A nanobody against a Rathayibacter DUF559 domain

A lone tyrosine sits on a strand among the largely aliphatic side chains of this site on the DUF559 domain-containing protein from Rathayibacter, with a helical surface and several loop residues nearby. All structures and effects described here come from computational modelling and remain untested by experiment.

Target: MRVALVLAGVSGIEANVEIFHAGAFLGRVDLCIPSVRVIVEYHGDYHRVERDRWRRDRARIGRLRAAGYVVIELTGDDLADLPSVVAQVHAAIRR

Starting nanobody: QVQLQESGGGLVQAGGSLRVSCAASGRIVGIILMAWFRQAPGKEREFLAAMVLRDGTFYGDSVRGRFTISRDYAKNSVDLQLDGLRPEDTAVYYCAALVIVLEDGALSAYAYWGQGTQVTVSS

Numbering runs sequentially along each chain, without an antibody scheme. At the start, the binder's CDR1 reaches target I13, L31 and L82, its CDR2 covers D30, L31, Y42, G76 and L79, and its CDR3 meets I13 and the helix from V85 to R94. Framework F37 and F47 rest on target L82 and L79. Substitutions are always in the binder, and each trial is compared with the parent, the best design so far.

Trial 1, F58H in CDR2, is predicted to be strongly beneficial. The phenylalanine lies against target G76 and L79, whereas the histidine keeps G76 and hydrogen-bonds to its backbone, suggesting that a smaller, polar ring suits this spot. The pose shifts too: binder T57 gains a backbone hydrogen bond to target Y42, while binder A50 and A111 reach target L79 and L82. This variant becomes the parent.

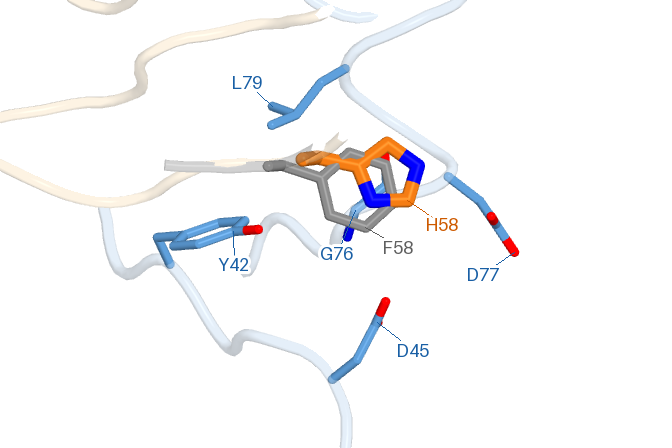
F58H with target Y42, G76 and L79; in the close-ups the old side chain is gray, the new one orange and the target's residues blue. Only one of the repeated predictions is pictured each time, with dashes for its possible hydrogen bonds; a bond that most other predictions lack is treated as absent in the text.

Trial 2, V52I+I100E+A109F, is predicted to destabilize the complex severely, and no reliable pose emerges. In the parent, V52 touches target Y42 and L79, I100 touches I13, and A109 fits against V89 and H90. A charge beside I13 or a bulky ring against the helix could be responsible, but the three effects cannot be separated.

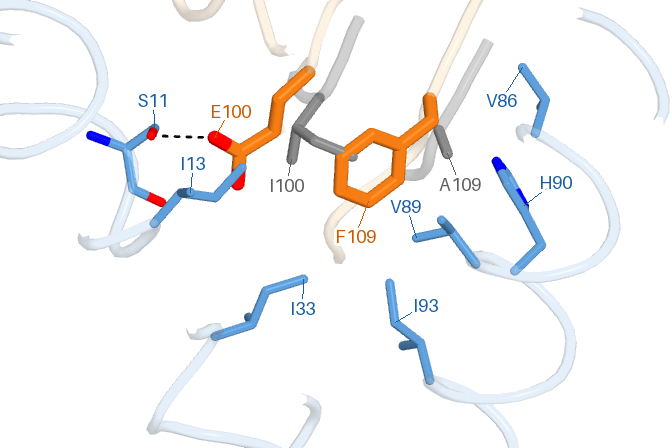
A109F and I100E with target I13, V89 and H90.

In trial 3, A111L in CDR3, the predicted effect is neutral. The alanine reaches only target L82, and the leucine extends to P83 and V86. Binder F37 gains contact with L82, but binder F47, A50 and W113 lose target A80, L79 and L82 respectively. The gains and losses may cancel, and the parent stays.

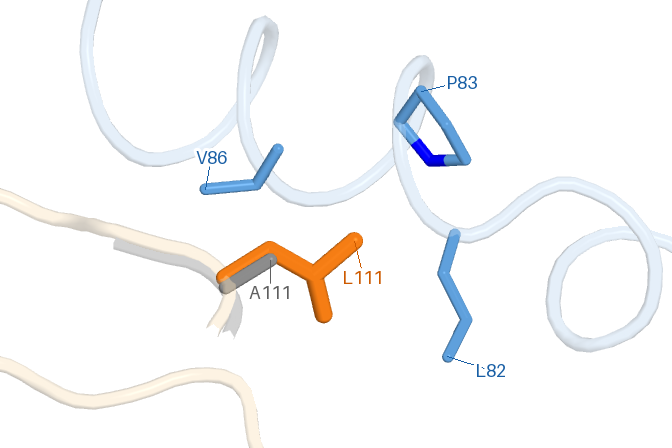
A111L with target L82, P83 and V86.

With I32R+L53F+L98G in trial 4, the modelled interaction gets much weaker. The model cannot place this variant with confidence. In the parent, I32 meets target L31 and V40, L53 spans D30, L31 and V40 through Y42, and L98 covers V85, V86 and V89. Replacing these aliphatic side chains with a charge, a rigid ring and a glycine probably disrupts too much packing at once.

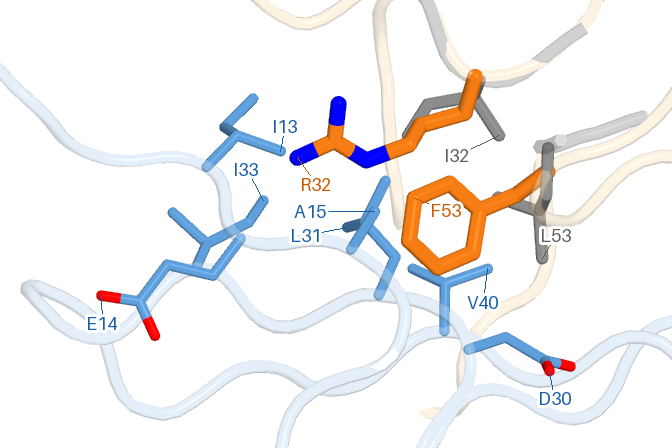
L53F and I32R, laid onto the parent's pose, with target D30, L31 and V40.

Trial 5, V29L+S108G, is predicted to be deleterious. In CDR1, the valine's contact with target I13 gives way to a leucine that only grazes L7 and I13. In CDR3, glycine lacks the hydroxyl of serine, and the hydrogen bond to target R94 disappears. The pose shifts, and new contacts with target I33 and I93 apparently fail to compensate.

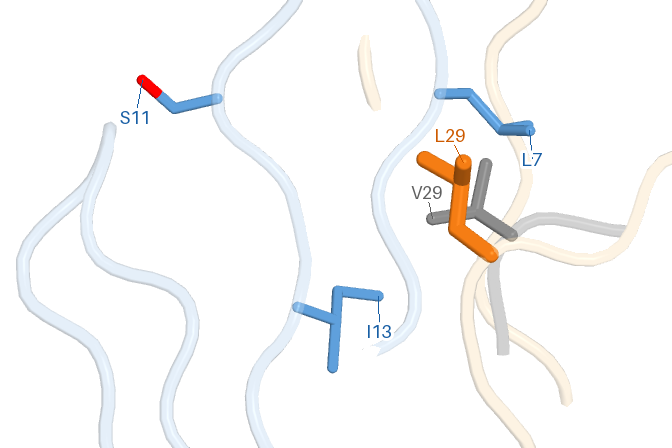
V29L with target L7, S11 and I13.

Trial 6, L98I+A111L, is predicted to stabilize the complex. Both CDR3 side chains face the target's helical surface: I98 keeps V85 and V86 and trades V89 for L82, while L111 again covers L82, P83 and V86. Because A111L alone is neutral, the gain likely comes from isoleucine's branching, by itself or together with L111. Both substitutions pass into the new parent.

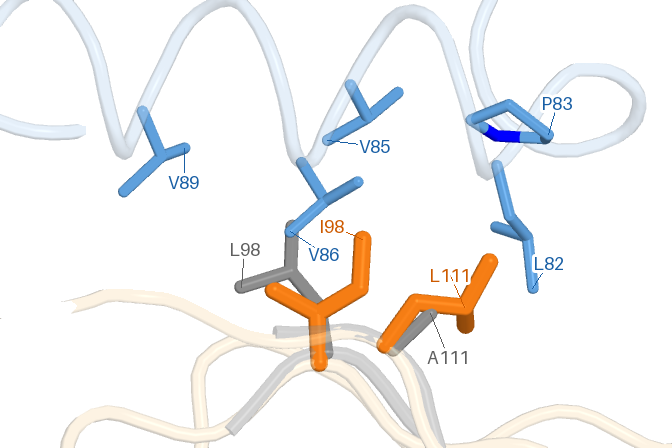
L98I and A111L with target L82, P83, V85, V86 and V89.

For trial 7, L33F+I98W, the predicted effect is strongly negative, with no dependable pose. In the parent, L33 of CDR1 and I98 both press on target L82, and I98 also meets V85 and V86. Two aromatic rings may simply be too much for this shared space.

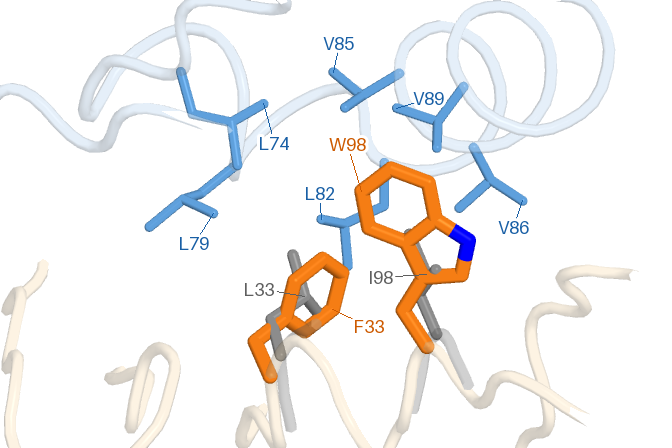
I98W and L33F with target L79, L82, V85 and V86.

Trial 8, I32N in CDR1, is predicted to be highly deleterious. The isoleucine lies against target L31, whereas the asparagine only brushes L31, V40 and V89. The pose moves, and binder L53 loses target E41 and Y42. A polar amide probably fits poorly among these hydrocarbon side chains, which offer it no hydrogen-bond partner.

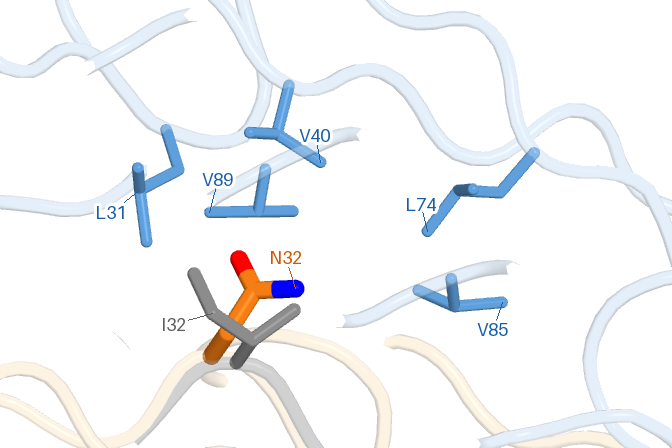
I32N with target L31, V40 and V89.

In trial 9, L33F+L53R, the modelled interaction gets weaker. F33 keeps target L82 and adds L79, so a ring can be placed here. R53 forms a salt bridge with target D30 but gives up the leucine's broad packing on L31 and V40 through Y42. The pose shifts, breaking the bond from binder T57 to target Y42 and contacts with target I13 and L82. The salt bridge seems a poor exchange, though F33 may share the blame.

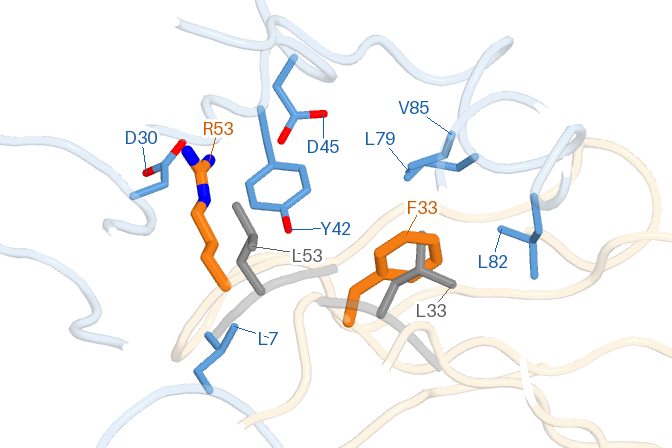
L53R and L33F with target D30, Y42, L79 and L82.

Trial 10, L111W, is predicted to destabilize the complex greatly. The tryptophan retains target L82 and P83 but loses the leucine's contact with V86. Alanine also lacks that contact and is tolerated, so the bulk of the indole is the likelier cause.

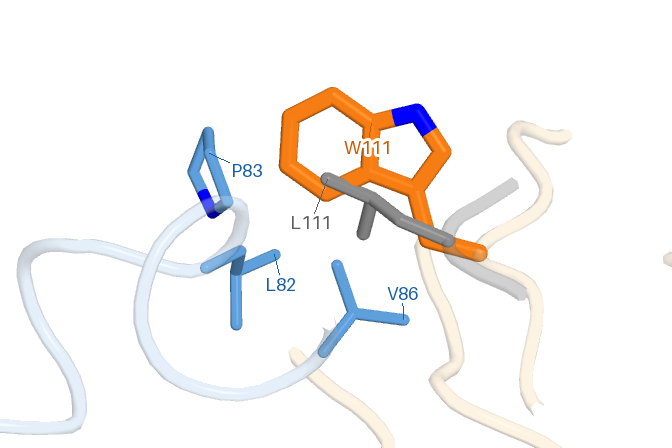
L111W with target L82, P83 and V86.

In trial 11, G30F+R54S+L102V, the predicted effect is positive. The CDR1 glycine scarcely reaches target I13, but phenylalanine settles on both I13 and L31, while binder I32 loses L31. S54 gives up the arginine's contact with target N16 and only skims A15, and V102 loses a faint contact with target G9. The ring's new hydrophobic packing is a plausible explanation, although no variant isolates it. All three are carried forward.

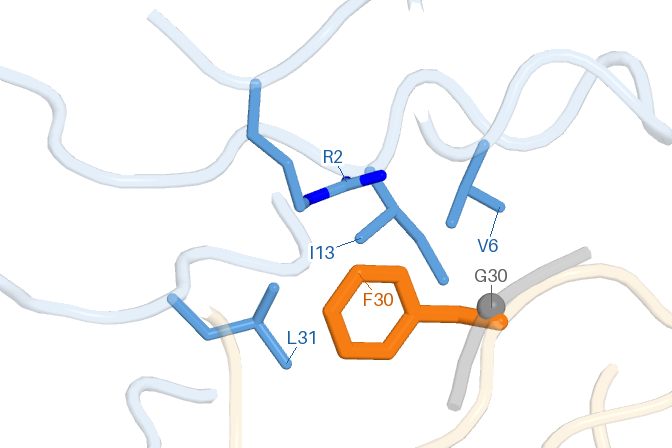
G30F with target V6, I13 and L31.

Trial 12, T57S in CDR2, is predicted to be neutral. Both residues hydrogen-bond to target Y42 through the backbone, so the threonine's methyl group appears dispensable. The parent keeps T57.

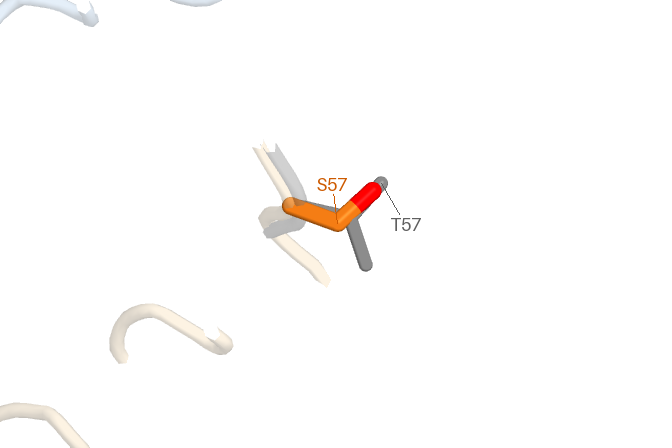
T57S, with no target residue close enough to be drawn.

With V52T+S108A in trial 13, the modelled interaction becomes far weaker. Threonine keeps the valine's contact with target Y42 but loses L79, and alanine, like glycine earlier, loses the serine's hydrogen bond to R94. Binder V29 also leaves target I13, and binder L53 leaves D30 and V40. Either a hydroxyl added in a greasy spot or one removed beside the arginine could account for the loss.

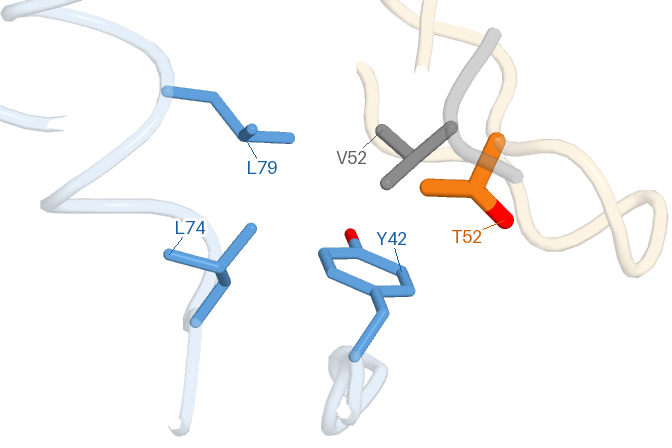
V52T with target Y42, L74 and L79.

Trial 14, V29I+H58Y, is predicted to destabilize the complex. I29 still meets target I13, and Y58 rests on G76 and L79, as the histidine does in this parent. Only the contact between binder F47 and target A80 goes, so the contacts explain little. The result is consistent with trial 1, where histidine outperforms a larger ring.

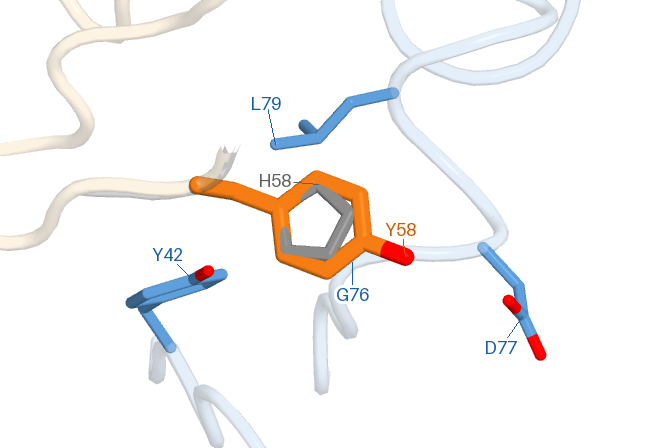
H58Y with target Y42, G76 and L79.

For trial 15, I28L+L111D, the predicted effect is sharply negative, and the model finds no convincing pose. I28 of CDR1 has no consistent target contact in the parent, while L111 covers target L82, P83 and V86. A carboxylate on that nonpolar patch is the more likely culprit.

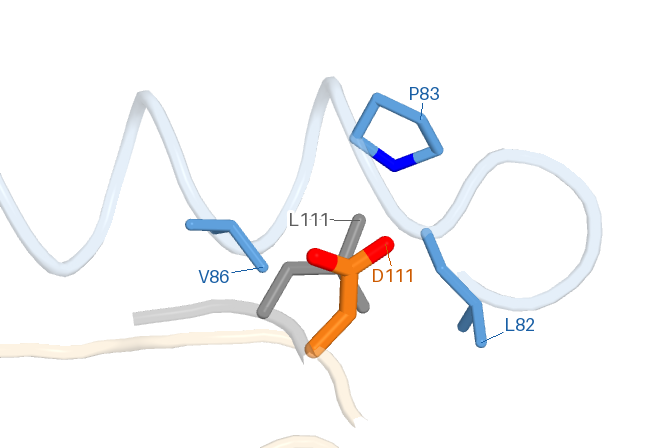
L111D with target L82, P83 and V86.

Trial 16, F30L+A96V, is predicted to be deleterious. L30 keeps target L31 and reaches I33 but loses I13, as do binder V29 and I100. In CDR3, V96 firms up the alanine's slight contact with target L82, while binder F47 loses target A80. The withdrawal from I13 may outweigh the gains, and the parent stays.

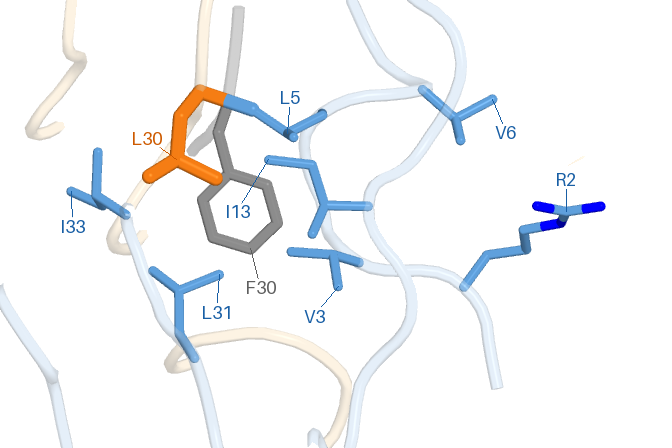
F30L with target I13, L31 and I33.

The best design is the one from trial 11, carrying G30F+R54S+F58H+L98I+L102V+A111L. It is predicted to be a large improvement on the start, and its interface is modelled with confidence.

Final nanobody: QVQLQESGGGLVQAGGSLRVSCAASGRIVFIILMAWFRQAPGKEREFLAAMVLSDGTHYGDSVRGRFTISRDYAKNSVDLQLDGLRPEDTAVYYCAAIVIVVEDGALSAYLYWGQGTQVTVSS

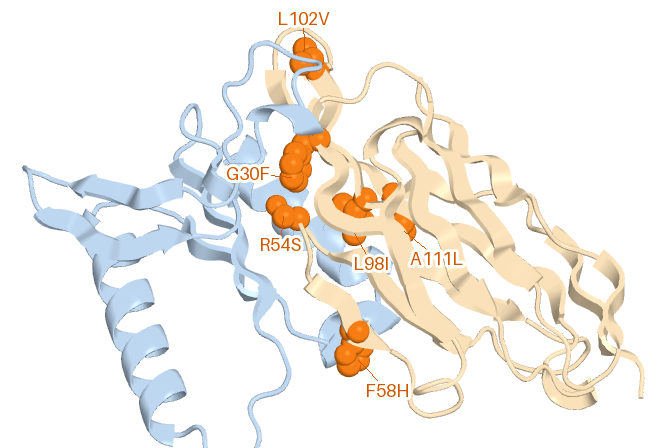
The final complex, with the target pale blue, the binder pale orange and the side chains that differ from the start as orange spheres.

Against this target, the predictions favor closely fitted hydrophobic packing with a few polar anchors. The target's helical patch of L82, P83, V85 and V86 is best served by medium aliphatic side chains, as in binder L33, I98 and L111, with framework F37 alongside. Target Y42 and its neighbors take binder V52 and L53, plus a backbone bond from position 57, where threonine or serine will do. The clearest single gain is histidine at binder position 58, beside target G76 and L79. Near target I13 and L31, the favored set is binder V29, F30 and I100, with a nonpolar residue at 32. Target H90 and R94 supply polar partners: backbone bonds from binder A109 and L107, a hydrogen bond from S108 and a salt bridge from E103.

The predictions argue most directly against asparagine at binder position 32 and tryptophan at 111. With less certainty, since these come in combinations, they also disfavor charges at binder positions 32, 53, 100 and 111, large rings at 98 and 109, a polar residue at 52, and loss of the hydroxyl at 108.